Side-chain requirements of a minibinder against a mycobacterial DUF2505 protein

The target was a DUF2505 domain-containing protein from Mycobacterium.

Target sequence: MSRSFDVLTESPASVEQIHAAFGREDYWLARIAAGAAETTLDSLDADADGTVIVRTTQRLGRQILPGPVAKFVPGEVKIVQTETWRPDGQRQVRGRVSVSASGGLGSGHAETWLAPTNGSGSQLRAVLQV

Starting binder sequence: SEEEKEKLFAELLKKLTKDQKKEVEKLKKKLEENEDEDDEDLLILYIKSKIILIIIIIMVRTYVDPLAIFGGKEIKIKEN

All structures and binding effects described here were predicted by computation, not measured in the laboratory.

The first step changed isoleucine 52 to phenylalanine and isoleucine 55 to tryptophan, and the complex was predicted to form far less readily than with the starting design, which remained the baseline. In the binder's second helix, Ile52 had rested on target Val130, and Ile55 on Val99, Gly106, Ser107 and Val130. The variant could not be placed reliably, suggesting that this surface lacked room for one or both rings.

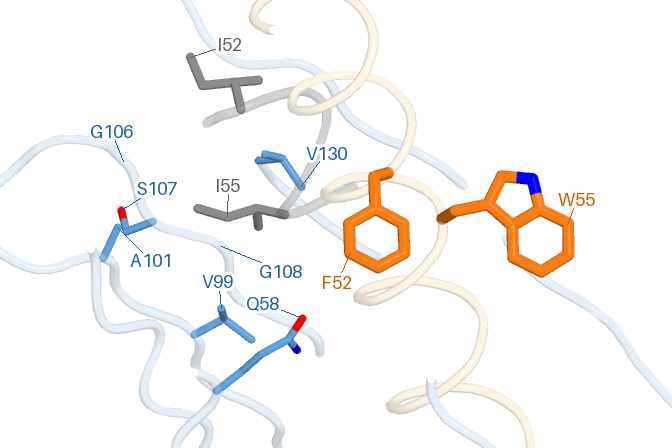
Isoleucine 52 to phenylalanine and isoleucine 55 to tryptophan, overlaid on the earlier pose, with old side chains gray, new ones orange and target residues, including Val99 and Val130, blue. Each close-up shows one of several predicted models, with close polar atoms joined by dashes; the text goes by what most predictions agree on, which may be fewer bonds.

Carrying lysine 48 to glutamate and asparagine 80 to serine, the binder was predicted to bind like the baseline, and neither change was kept. Glu48 lay against target Leu105 as lysine had, so charge seemed unimportant there. Terminal Ser80 preserved the hydrogen bonding to target Ser4 and Asp6.

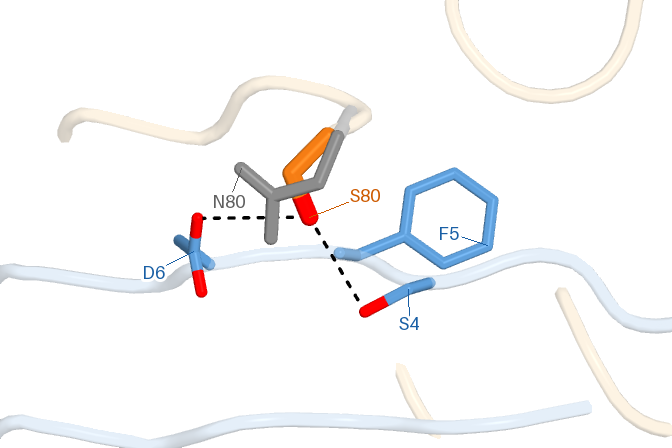
Asparagine 80 to serine, beside target Ser4, Phe5 and Asp6.

The interaction made by the variant with lysine 28 to glutamate and isoleucine 75 to valine kept the baseline's predicted strength. In the first helix, Glu28 only grazed target Pro66, where lysine had packed, but binder Leu31 and Leu43 now reached it, perhaps compensating. Loop residue Val75 still met target Thr9. The baseline stood.

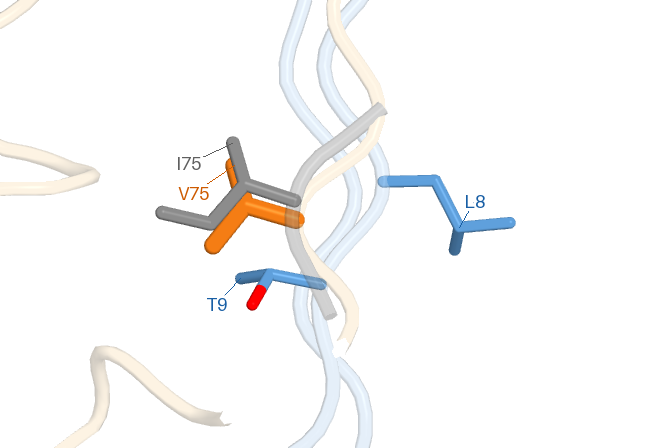
Isoleucine 75 to valine, beside target Leu8 and Thr9.

Upon changing leucine 43 to histidine and threonine 62 to glutamate, the modelled complex formed far less readily. In the second helix, Leu43 had covered target Val69, while Thr62 had brushed Arg31, Gln81 and Glu83. No dependable arrangement emerged. Lost hydrophobic packing or repulsion from target Glu83 could have been responsible.

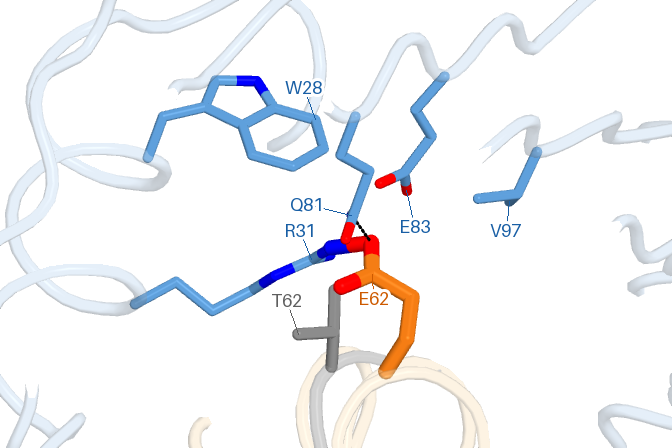
Threonine 62 to glutamate, near target Arg31, Gln81 and Glu83.

With lysine 76 to histidine and isoleucine 77 to asparagine, the binder was predicted to bind far worse. In its strand, Lys76 had paired backbone to backbone with target Leu8, and Ile77 had covered Phe5 and Val7. The variant's position was uncertain, but a polar amide facing those nonpolar side chains may have unsettled the pairing.

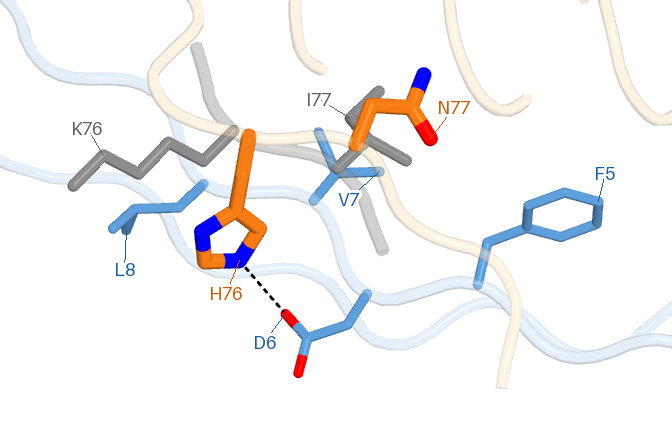
Lysine 76 to histidine and isoleucine 77 to asparagine, along target Phe5 to Leu8.

Changing isoleucine 54 to lysine and proline 66 to leucine strengthened the computed interaction, and this variant became the baseline. Lys54 lay against target Ile64, whereas isoleucine had met Leu60. Further along the helix, Leu66 retained target Phe22 and exchanged Arg31 for Trp85 and Leu124. Fuller occupation of this hydrophobic pocket may have helped, although neither change was tested alone.

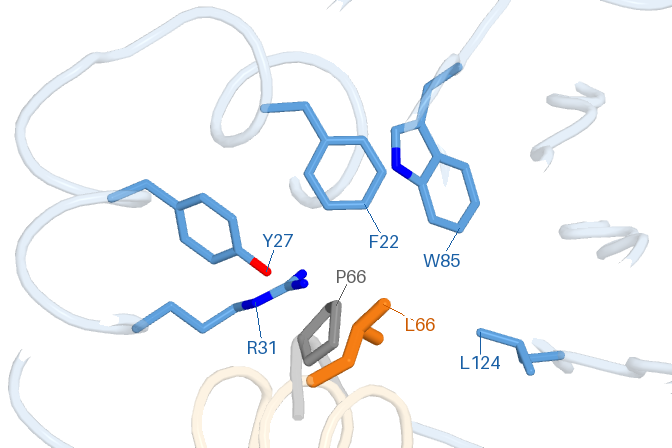
Proline 66 to leucine, among target Phe22, Trp85 and Leu124.

Upon changing leucine 43 to tyrosine and isoleucine 47 to leucine, the complex was predicted to form as readily as before, and the pair was set aside. Tyr43 added target Pro66 to Pro68 and Val69, while Leu47, a turn away, traded target Val69 for Ile64 and Pro66. This patch apparently accepted differently shaped hydrophobic groups.

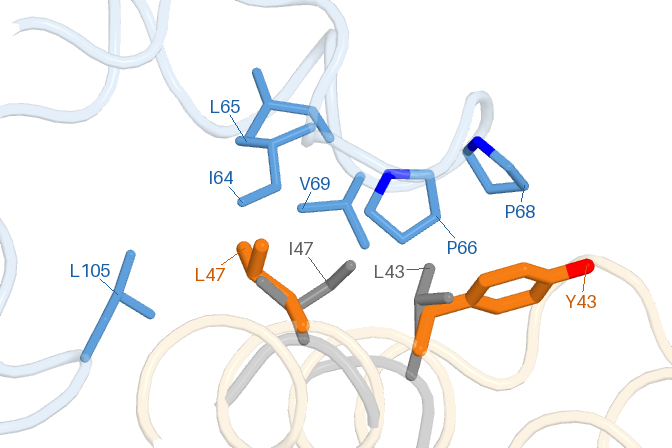
Leucine 43 to tyrosine and isoleucine 47 to leucine, near target Leu65, Pro66 and Val69.

Carrying isoleucine 51 to lysine and isoleucine 55 to valine, the binder was expected to bind far worse. Ile51 had packed against target Leu105, beside the surface occupied by binder Ile55. No convincing complex was obtained. A charge in this nonpolar region and a shorter neighbour could both have contributed.

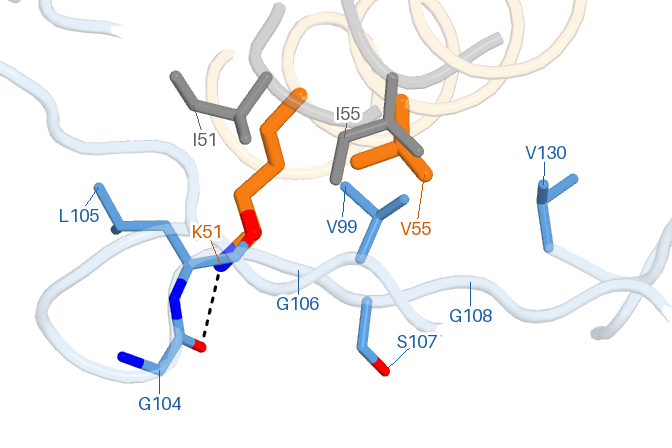
Isoleucine 51 to lysine and isoleucine 55 to valine, near target Val99, Leu105 and Val130.

The predicted interaction lost strength with leucine 16 to phenylalanine and isoleucine 55 to valine. Phe16, in the first helix, kept target Phe5 and added Leu128. Val55 held Val99 but no longer reached target Gly106, Ser107 or Val130, suggesting that it underfilled the site. The milder loss hinted that Lys51 had added harm in the preceding step.

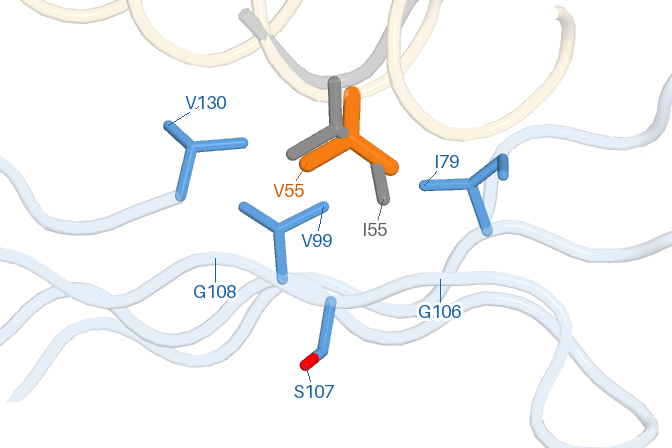
Isoleucine 55 to valine, beside target Val99, Gly106, Ser107 and Val130.

After changing leucine 66 to alanine and lysine 78 to arginine, the modelled complex formed about as readily, leaving the baseline in place. Ala66 gave up the pocket contacts, and its backbone hydrogen-bonded to target Tyr27. Arg78 maintained strand pairing with target Asp6 and added a salt bridge to it. Either these effects offset each other or the leucine side chain mattered little.

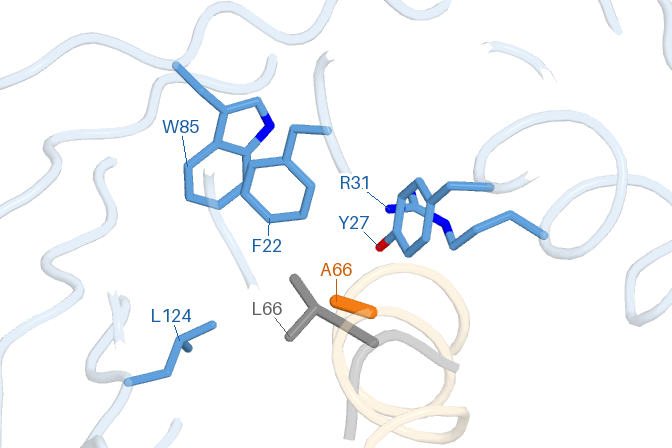
Leucine 66 to alanine, among target Phe22, Tyr27 and Trp85.

Bearing leucine 16 to phenylalanine and isoleucine 55 to asparagine, the binder was predicted to bind far worse. Phe16 stayed on target Phe5, and Asn55 touched Val99 and Val130. Since Phe16 had also accompanied Val55, the steeper loss pointed to asparagine, whose amide probably shed water without finding hydrogen-bond partners.

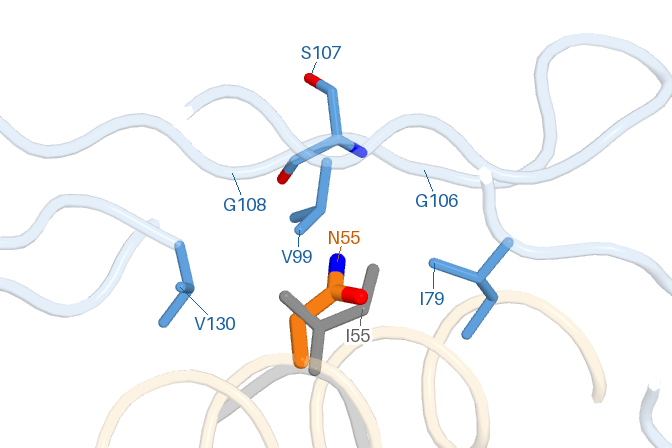
Isoleucine 55 to asparagine, beside target Val99 and Val130.

The variant combining leucine 16 to phenylalanine with lysine 50 to tyrosine made a weaker computed interaction. Phe16 again met target Phe5, while Tyr50 settled against target Ile64, which Lys50 had only skimmed. However, binder Lys54 left Ile64, Gln20 lost its hydrogen bond to target Arg3, and Ile56 left Phe5. The larger rings may have displaced their neighbours.

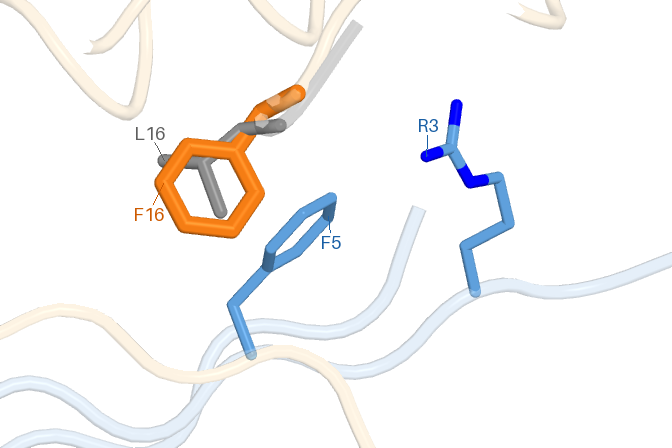
Leucine 16 to phenylalanine, beside target Arg3 and Phe5.

Upon changing isoleucine 69 to methionine and isoleucine 77 to phenylalanine, the complex was expected to form about as readily, and neither change was adopted. Met69, late in the second helix, retained target Tyr27 and Arg31, and Phe77 retained Val7. Compared with the earlier asparagine variant, this suggested that hydrophobicity mattered more than shape at position 77.

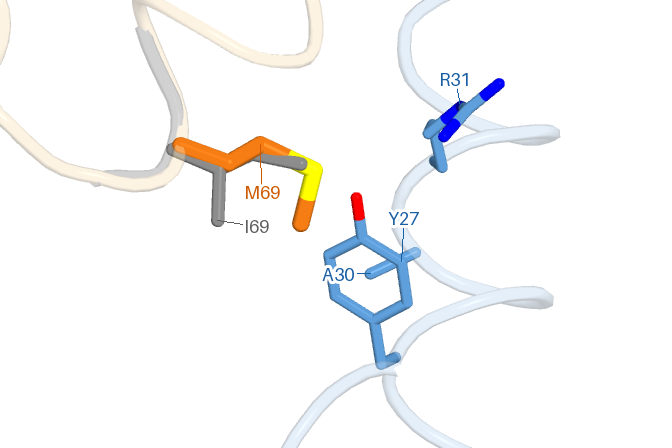
Isoleucine 69 to methionine, beside target Tyr27, Ala30 and Arg31.

Carrying glutamine 20 to leucine and phenylalanine 70 to leucine, the binder was predicted to bind worse. Leu20, in the first helix, could not reproduce glutamine's hydrogen bond to target Arg3. Leu70 kept target Ser11 and Ile18 but lost Ala13, Ala21 and Tyr27, which the broader ring had spanned. Either loss could have explained the decline.

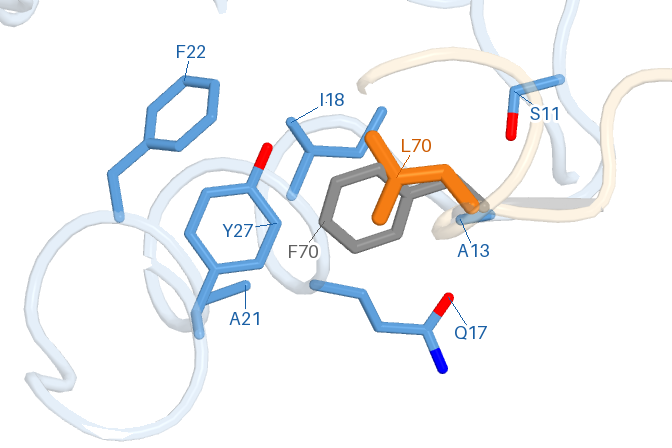
Phenylalanine 70 to leucine, among target Ala13, Ile18, Ala21 and Tyr27.

With isoleucine 47 to leucine and isoleucine 75 to valine, the modelled interaction gained strength, and both changes entered the baseline. Leu47 kept target Leu65 and Leu105 while shifting from Val69 to Pro66. Val75 kept target Thr9 but released Val7. Elsewhere, binder Tyr63 gained target Val97, and Leu67 gained Ile18. Each change had appeared earlier in a neutral pair, and the contacts did not clearly explain their joint benefit.

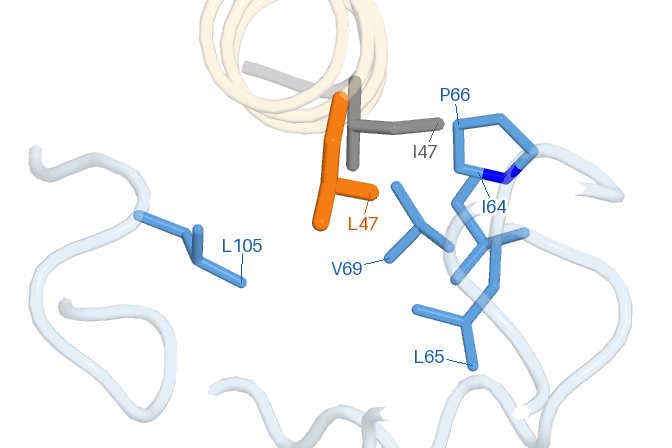
Isoleucine 47 to leucine, among target Leu65, Pro66, Val69 and Leu105.

Upon changing alanine 10 to lysine and arginine 61 to histidine, the complex was predicted to form less readily. Position 10, in the first helix, made no lasting target contact with either side chain. His61, in the second, lost arginine's faint contact with target Ala34 and Gly35, and binder Tyr63 withdrew from target Val7 and Val97, suggesting an indirect effect.

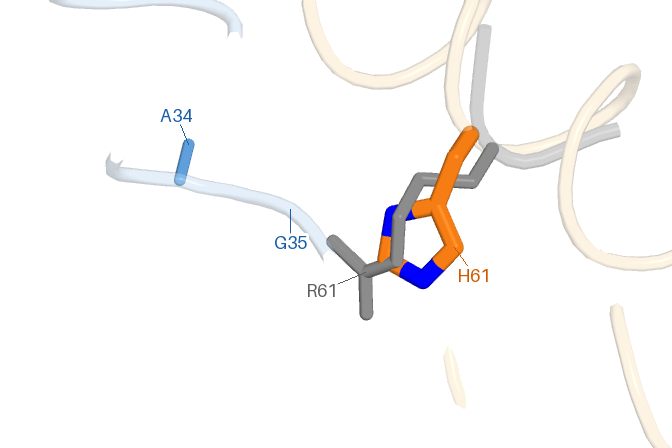
Arginine 61 to histidine, near target Ala34 and Gly35.

Carrying leucine 43 to tyrosine and arginine 61 to histidine, the binder was computed to bind worse. Tyr43 preserved packing against target Pro68 and Val69, but His61 made no stable contact and binder Tyr63 again lost target Val97. The repetition implicated histidine, perhaps because it favors a helix less than arginine does, without isolating it.

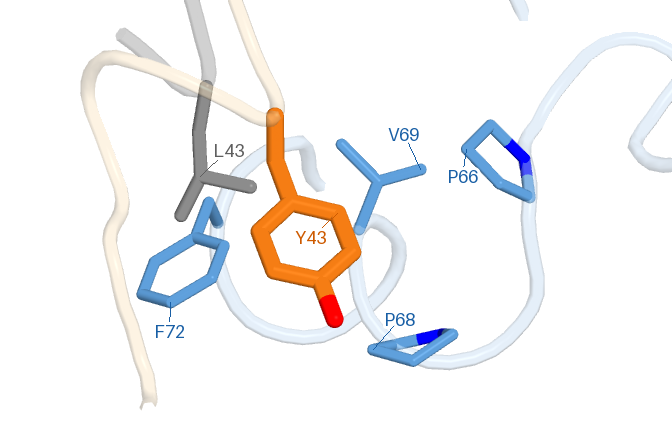
Leucine 43 to tyrosine, beside target Pro66, Pro68 and Val69.

The best design combined isoleucine 47 to leucine, isoleucine 54 to lysine, proline 66 to leucine and isoleucine 75 to valine, and was predicted to bind far better than the start, through a confidently modelled interface.

Final binder sequence: SEEEKEKLFAELLKKLTKDQKKEVEKLKKKLEENEDEDDEDLLILYLKSKIILKIIIIMVRTYVDLLAIFGGKEVKIKEN

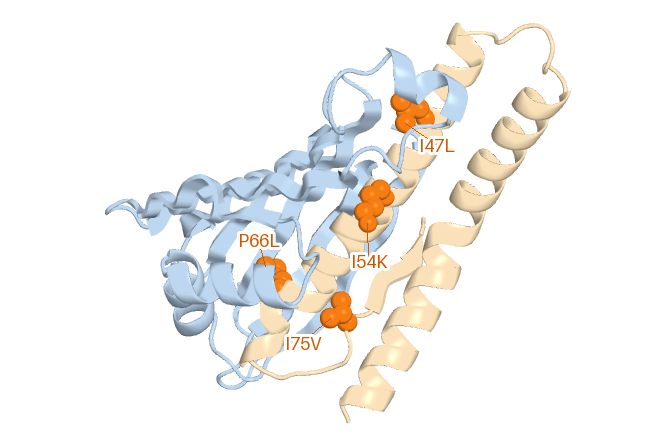
The final complex, with the target pale blue, the binder pale orange and side chains differing from the start as orange spheres.

Overall, the predictions favored a hydrophobic helix face against the target's sheet, with binder Ile51, Ile52 and Ile55 covering target Leu105, Val130 and Val99. Binder Met59 and Tyr63 extended this face but were never varied. The preferred design also had Leu47, Lys54, Arg61, Leu66 and aromatic Phe70 along that helix, Leu16 and hydrogen-bonding Gln20 in the first helix, and Val75 in the loop, although every preference came from paired changes. Binder residues 76 to 80 paired through their backbone with target Leu8, Asp6 and Ser4, accepting new side chains at 78 and 80 and another hydrophobic one at 77.

The predictions disfavored variants that made position 55 smaller, polar or much bulkier, placed a charge at 51 or an acid at 62, or made 77 polar. Those with phenylalanine at 16, histidine at 61 or leucine at 70 also fared worse. A close nonpolar fit appeared to suit this target better than added bulk.